Minibinder design against an Actinoplanes BON domain-containing protein

Target sequence: MTDEDLAKKVAAELSEDPKVDGSLIDVVADGGEVLLRGTVGTFWQKREAQKAAERVDGVTVVDNIIDVRLLTEHRRADAELRADVLHALSLNGMIPSTVDASADDGTVLLSGTVDLEHQREEAVRIAGNVRGVVDVQNDIFLNPPLTDG

Starting binder, 94 residues: MSKEEALRRVRRIFRSGLSPEEQLAAARRLRAEVRRSPAMAIAVVDGAIDVLQALLGIPDQGFSRGIEFRDEEEARARIRLRREVREELAEIAR

Predicted complex (target, then binder):
Amino acid sequence: MTDEDLAKKVAAELSEDPKVDGSLIDVVADGGEVLLRGTVGTFWQKREAQKAAERVDGVTVVDNIIDVRLLTEHRRADAELRADVLHALSLNGMIPSTVDASADDGTVLLSGTVDLEHQREEAVRIAGNVRGVVDVQNDIFLNPPLTDG
Amino acid sequence: MSKEEALRRVRRIFRSGLSPEEQLAAARRLRAEVRRSPAMAIAVVDGAIDVLQALLGIPDQGFSRGIEFRDEEEARARIRLRREVREELAEIAR
């Protein structure tokens, strides 16, 4: 499969996925690795574009550099964004209070530890749904499983 | 920051004797430093982060802010350089 064929398949998947507005997304491929660039309106759409690309046969790595362009009314100061992210995480009974967040120009960095992988995934989803978030960096670590034999 | 300087910086992180968690934190700070640098310098740091995330079992989130490329060939060069950096740094990490 050529890089051009792979890029076309990914572009088609983005175009056909009802969860993704692919009209401003461009796809470049090299050696089974795919780069996504362009613009979407929400972090959620950026995540859905990632998932769509990962579903395409032949894709080994997705390099997702899609820019999230918020409406002006949705832009937030870092301190307000951090507070809202932490509040949203605290409302979910599954996310331990050891998870912390920082915000820089709409990018949220999650840190700390959780016991279960789905807690880490849920933390990213919760943070990404907060109004004003344009990117989530997930540095949450899994605690080692308890050893019973 | 140039590509060459970014390479020197990420190699220093990997040879530092820091834990993988501390190395990731350092790579993240470096990523912030190169935010407005040429695309190839950014690709180097992103490749370093790829390796550290793999070592720590953190899923690749693939979430970088937009990077400007002069043309499509530069976008392909980012893919290749990021792959090459992953290969080199993974070898250092062993």
């Amino acid at each position: 499969m050529t890089d051009e064929d792979l890029a076309k398949k990914v572009a088609a998947e983005l175009s056909e996925d009802p969860k993704v507005d692919g009209s401003l997304i461009d796809v470049v491929a090299d050696g089974g690795e795919v780069l996504l660039r362009g613009t979407v309106g929400t972090f959620w759409q950026k995540r859905e574009a990632q998932k769509a690309a990962e579903r395409v046969d032949g894709v080994t790595v997705v390099d997702n550099i899609i820019d999230v362009r918020l409406l002006t009314e949705h832009r937030r100061a870092d301190a307000e964004l951090r507070a809202d992210v932490l509040h949203a995480l605290s409302l979910n009974g599954m996310i331990p209070s050891t998870v912390d967040a920082s915000a820089d120009d709409g990018t949220v960095l999650l840190s700390g530890t959780v016991d279960l992988e789905h807690q880490r995934e849920e933390a990213v989803r919760i943070a990404g749904n907060v109004r004003g978030v344009v990117d989530v960096q997930n540095d949450i670590f899994l605690n080692p499983p308890l050893t019973d034999g | 920051m140039s590509k060459e300087e970014a390479l020197r910086r990420v190699r220093r992180i990997f040879r530092s004797g820091l834990s993988p968690e501390e190395q990731l934190a350092a790579a993240r700070r470096l990523r912030a430093e190169v935010r407005r640098s040429p695309a190839m310098a950014i690709a180097v740091v992103d490749g370093a982060i790829d390796v550290l995330q793999a070592l720590l079992g953190i899923p690749d989130q693939g979430f970088s802010r937009g990077i400007e490329f002069r043309d499509e060939e530069e976008a392909r060069a980012r893919i290749r350089l990021r792959r090459e950096v992953r290969e080199e740094l993974a070898e250092i990490a062993r």

The site combines exposed hydrophobic side chains with many acidic ones. In the starting model, binder helix 4 lies across target strand residues V28, D30, E33, L35 and D63. Binder helix 2 meets target Q137, D139 and F141, and the long loop before helix 4 runs past target R120, D105 and I65. All structures and effects described here are computer predictions, and none has been confirmed by experiment.

Candidate 1. S64→Y changes a binder loop serine that rests against target I65. Predicted affinity falls, and the starting sequence remains the working design. Y64 makes a hydrogen bond to target K46 through its backbone, which needs no aromatic ring. The larger side chain may be hard to accommodate in this loop.

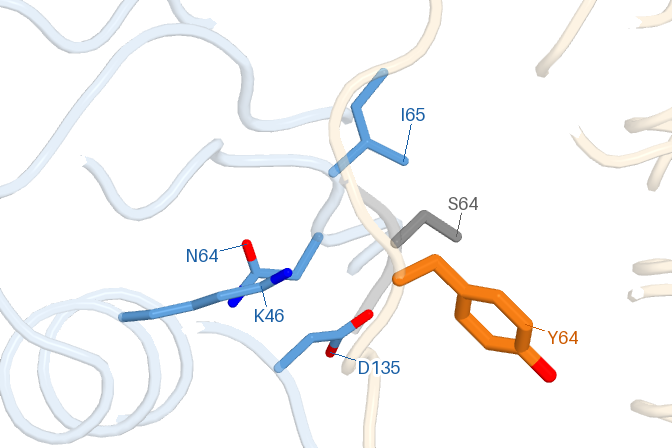
S64→Y near target K46, N64, I65 and D135, with the old side chain gray, the new one orange and target residues blue. In every panel, a dashed line is a polar contact in that particular model; some don't hold up in repeat predictions, and the text doesn't count them.

Candidate 2. E21→Y, R65→I and R80→M are made together. Binder E21 touches target F141, R65 forms a salt bridge and hydrogen bond with target D105, and R80 pairs with target D30. The modelled interaction gets much weaker, and the set is dropped. Y21 has no stable partner, I65 only grazes target D135 and Q137, and M80 hardly reaches D30. Binder I58, P59 and F69 also lose contacts. Removing positive charges from an acidic surface is a plausible cause, though no single replacement can be blamed.

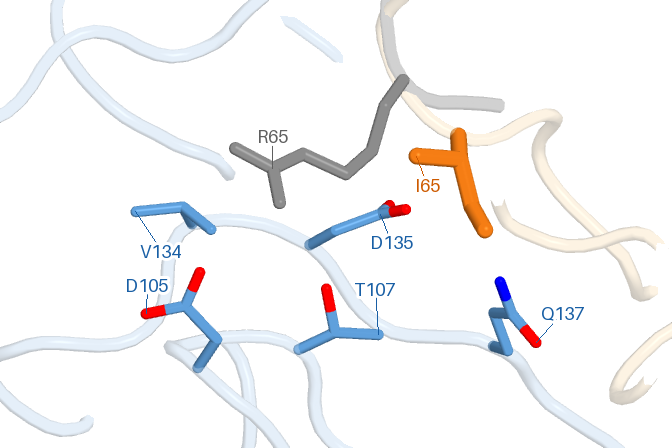
R65→I with target D105, T107, V134, D135 and Q137.

Candidate 3. R70→E reverses the charge of a binder loop residue with no steady target contact. Predicted binding is essentially unchanged, so the working design keeps R70. The glutamate also stays clear of the target, which probably explains why either charge serves.

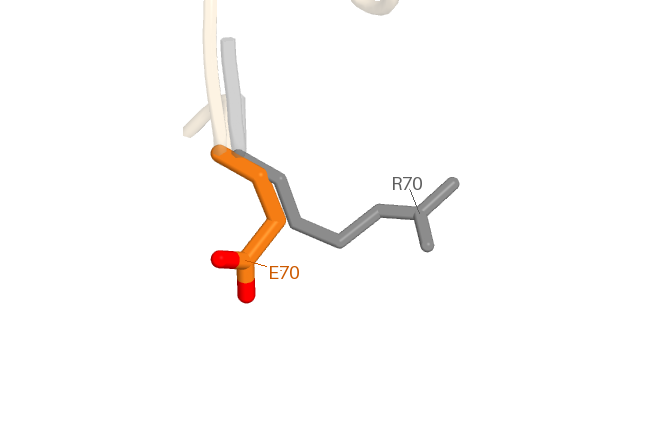
R70→E, with no target residue close enough to draw.

Candidate 4. A32→R lengthens a side chain on binder helix 2 that has no lasting contact with the target. The replacement is predicted to be tolerated, without a gain, and is not kept. R32 finds no partner either. Elsewhere, binder F63 gains contact with target Q50 and N64 and binder R65 bonds to target T107, while binder P59 and Q61 lose contacts. These shifts may cancel out.

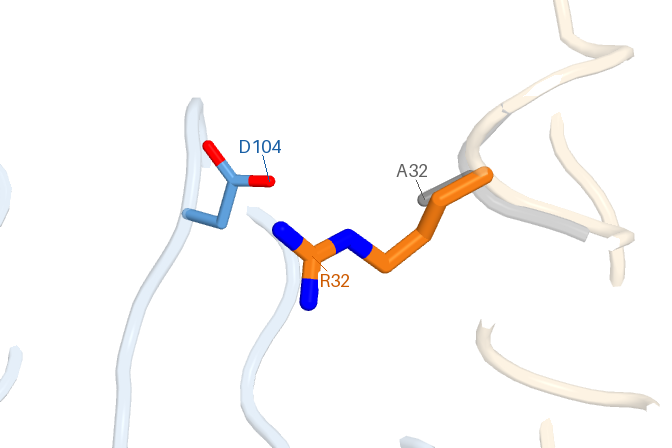
A32→R beside target D104.

Candidate 5. R78→D acts on binder helix 4, where the arginine lies against target L35 and forms a salt bridge with target D63. Predicted affinity falls sharply, and R78 stays. The model cannot place this binder reliably, so its contacts are unknown. Aspartate would probably repel D63 and be too short to cover L35.

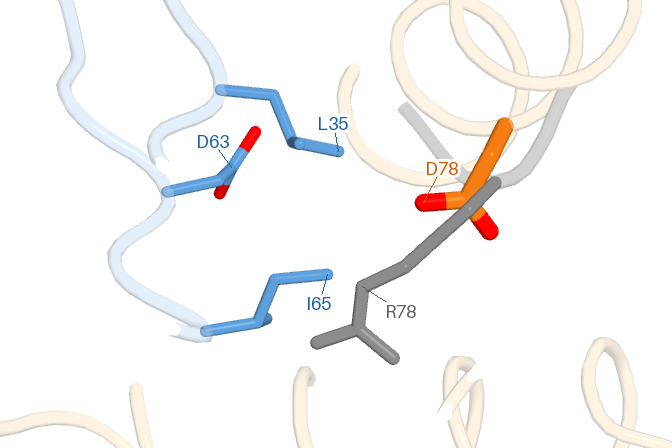
R78→D with target L35, D63 and I65.

Candidate 6. Q53→K alters a residue on binder helix 3 that makes no consistent target contact. Predicted binding is stronger, and this becomes the working design. K53 donates a hydrogen bond to the backbone of target N138. Binder Q61 leaves N138 and bonds through its backbone to target Q50, while binder F63 settles against target Q50 and N64. The longer, charged lysine seems to supply an anchor that glutamine does not, perhaps helped by the nearby acidic target D139.

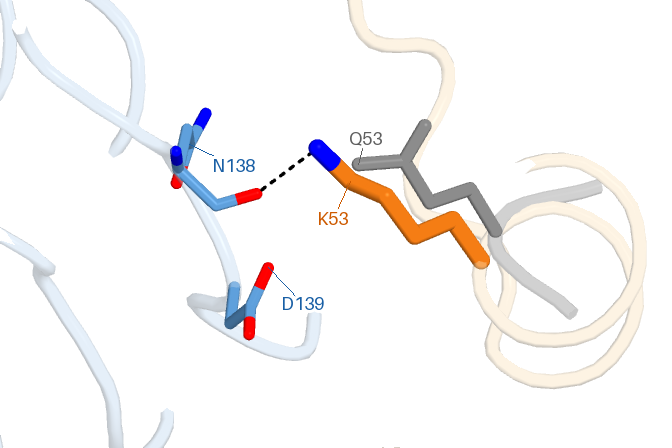
Q53→K with target N138 and D139.

Candidate 7. A32→R is now tried with K53 present, again replacing an alanine without a steady partner. Predicted affinity holds level, and the working design is unchanged. R32 brushes target D104, apparently too lightly to matter.

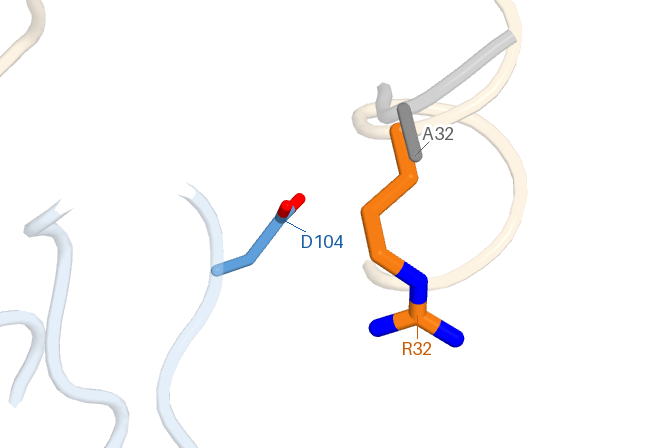
A32→R and target D104.

Candidate 8. D60→R reverses the charge at a binder loop position that has no regular contact with the target. The modelled interaction stays about as strong, and the replacement is set aside. R60 leans on target V61, while binder R83 loses its packing against target E33. Valine offers no charge to pair with, so the new contact may be worth little.

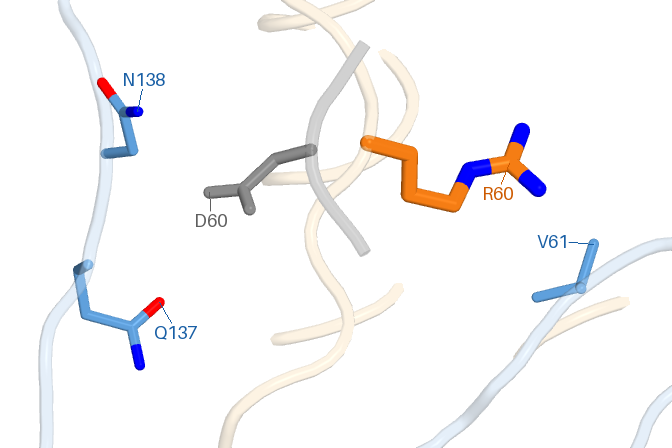
D60→R with target V61, Q137 and N138.

Candidate 9. I58→Y, P59→Y and R65→L all change the binder's long loop. I58 sits against target D139, I140 and F141, and P59 against target R120. R65 bonds to target D105 and T107 and lies along V134 and D135. The combination is predicted to be severely damaging and is discarded. No dependable bound arrangement emerges. Leucine cannot make arginine's polar bonds, and the tyrosines may distort the loop, but their effects cannot be separated.

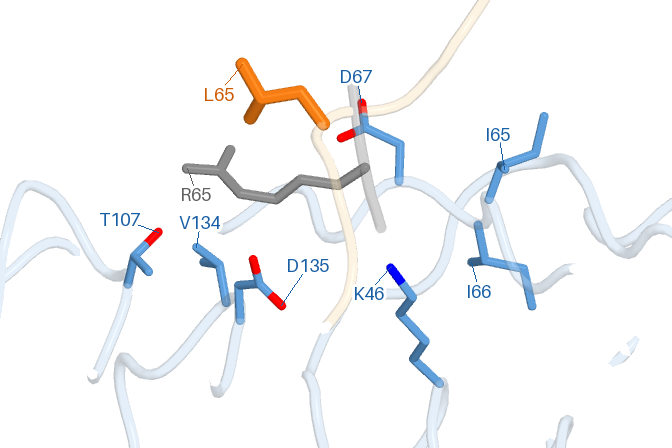
R65→L with target K46, I65, I66, D67, T107, V134 and D135.

Candidate 10. R28→Q replaces an arginine on binder helix 2 that contacts target L109, hydrogen-bonds to Q137 and forms a salt bridge with D139. Predicted binding is much weaker, so R28 is retained. Q28 only skims D139. Binder L24, K53 and G57 also lose their holds on target D139, N138 and R120, respectively. Arginine's reach and charge appear to secure this whole side of the interface.

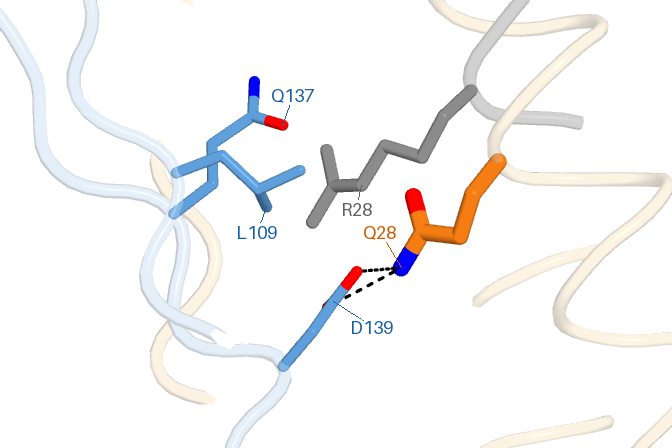
R28→Q with target L109, Q137 and D139.

Candidate 11. I79→Y changes a residue on binder helix 4 that nestles among target V28, A29, D30, E33 and L35. Predicted affinity falls steeply, and the isoleucine stays. The variant's position on the target is too uncertain to describe. A long ring with a polar tip probably cannot fit where the compact isoleucine meets the strands.

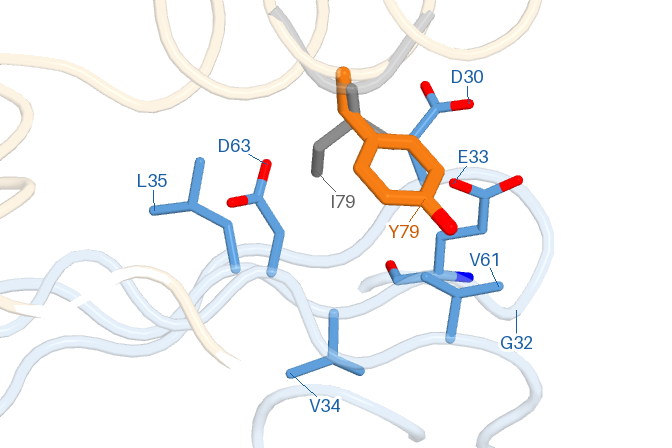
I79→Y laid onto the earlier design's pose, with target D30, G32, E33, V34, L35, V61 and D63.

Candidate 12. A32→R, D60→N and R70→E combine replacements at binder positions that all lack steady target contacts. The set is predicted to be advantageous, and all three enter the working design. R32 now rests on target D104, and binder R82 adds close packing to its salt bridge with target D63. N60 and E70 remain without partners. A32→R and R70→E were each neutral alone, and D60→N has no separate test, so the contacts do not establish where the gain comes from.

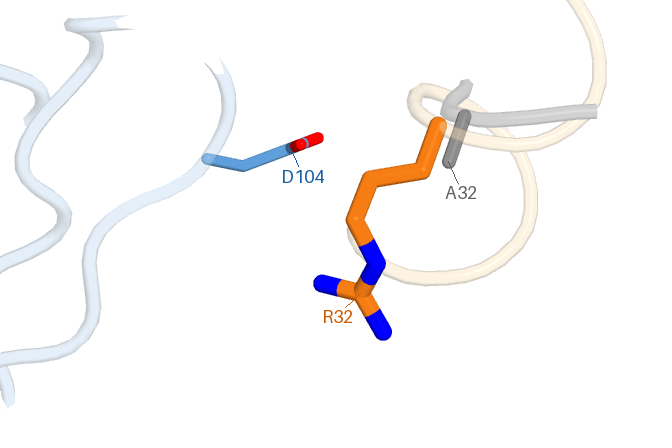
A32→R next to target D104.

Candidate 13. L24→F enlarges a side chain on binder helix 2 that lies against target D139. The modelled interaction gets far weaker, and L24 is kept. F24 makes no lasting contact, and binder R28, R32 and K53 lose their links to target L109, D104 and N138, respectively. The rigid ring may shift the helix away from its seat.

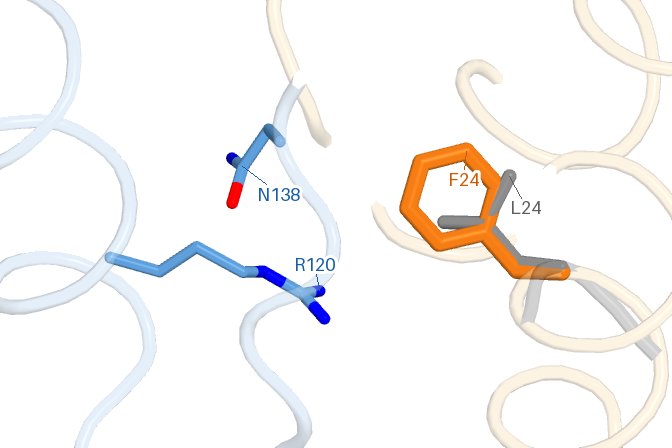
L24→F with the old binder laid onto the new pose, showing target R120 and N138.

Candidate 14. G62→Q adds a side chain where the binder loop makes a backbone-to-backbone hydrogen bond with target N64. Predicted binding is weaker, and the working design keeps its glycine. The bond survives in Q62, but binder Q61 loses its bond to target Q50 and binder R82 its packing on target D63. Glycine may allow a loop shape that glutamine strains.

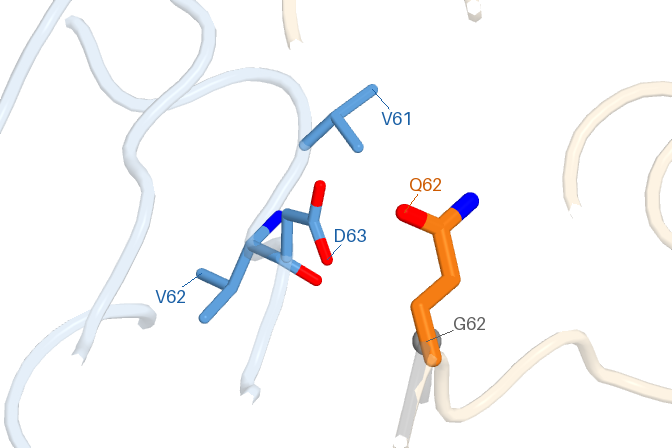
G62→Q with target V61, V62 and D63.

Candidate 15. K53→Q, F63→I and R78→F are introduced together. Binder K53 bonds to the backbone of target N138, and R78 contacts target L35 and D63. Binder F63 is surrounded by target F43, K46, R47, Q50 and N64, with a backbone bond to Q137. Predicted affinity falls a long way, and none of the replacements is kept. Q53 has no steady partner, I63 makes only glancing contact with target N64 and D135, and F78 still covers L35 but lacks the salt bridge. Binder R32, S64 and G66 lose contacts too. Undoing the gain of candidate 6 probably contributes, but the share of each replacement is unknown.

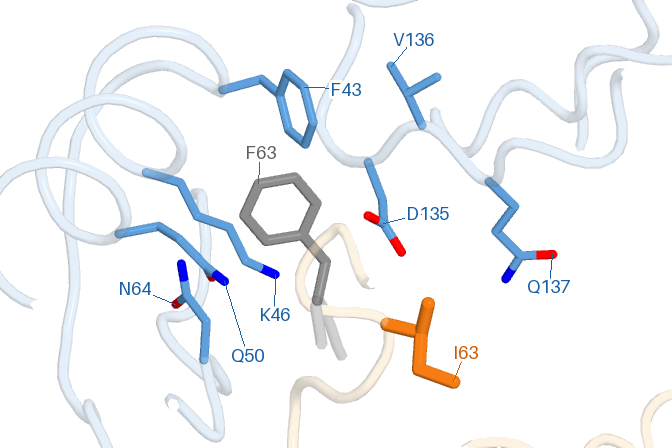
F63→I with target F43, K46, Q50, N64, D135, V136 and Q137.

Candidate 16. S64→F replaces the binder serine whose backbone now bonds to target K46 and N64. The replacement is predicted to be damaging and is left out. F64 keeps those bonds and presses against target D63 and I65, and binder A75 gains contact with target L35. However, binder R28, R32 and G66 lose contact with target L109, D104 and D67, respectively. As with tyrosine in candidate 1, the ring may be too bulky, here gaining local packing at a cost elsewhere.

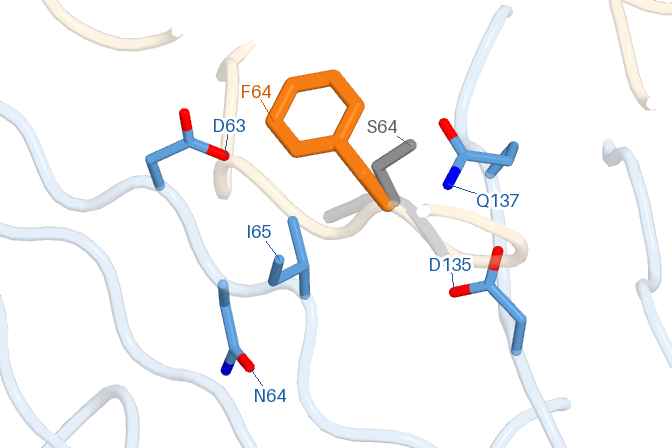
S64→F with target D63, N64, I65, D135 and Q137.

The best design overall is candidate 12, which carries A32→R, Q53→K, D60→N and R70→E. Its interface is modelled with confidence, and its predicted binding is far stronger than that of the starting binder.

Final sequence: MSKEEALRRVRRIFRSGLSPEEQLAAARRLRREVRRSPAMAIAVVDGAIDVLKALLGIPNQGFSRGIEFEDEEEARARIRLRREVREELAEIAR

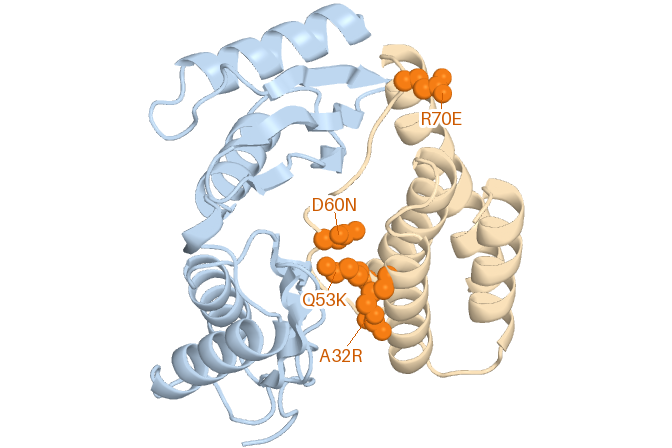
The final complex, with the target pale blue, the binder pale orange and side chains that differ from the start as orange spheres.

The predictions favor long, positively charged side chains facing this target's acidic groups. Binder R28 at target D139 and binder R78 at target D63 have the clearest support, and K53 helps where it reaches the backbone of target N138. The final model also pairs binder R35 with target D104, R65 with D105, and R80, R82, R83 and R86 with the D30, E33 and D63 patch. These arginines have no individual tests.

Between the charges, the predictions favor a close fit over added bulk: isoleucine at binder position 79 against target V28 and L35, leucine at 24 against target D139, and the small G62 and S64 where the loop pairs with the backbone of target N64. Binder F63 sits among target F43, K46, R47 and Q50 and looks worth preserving, although it was changed only in combination. Binder positions 32, 60 and 70 tolerate the replacements tried. The changes to avoid are aromatic rings at binder 24, 64 or 79, glutamine at 62, and the loss of an arginine that pairs with a target acid.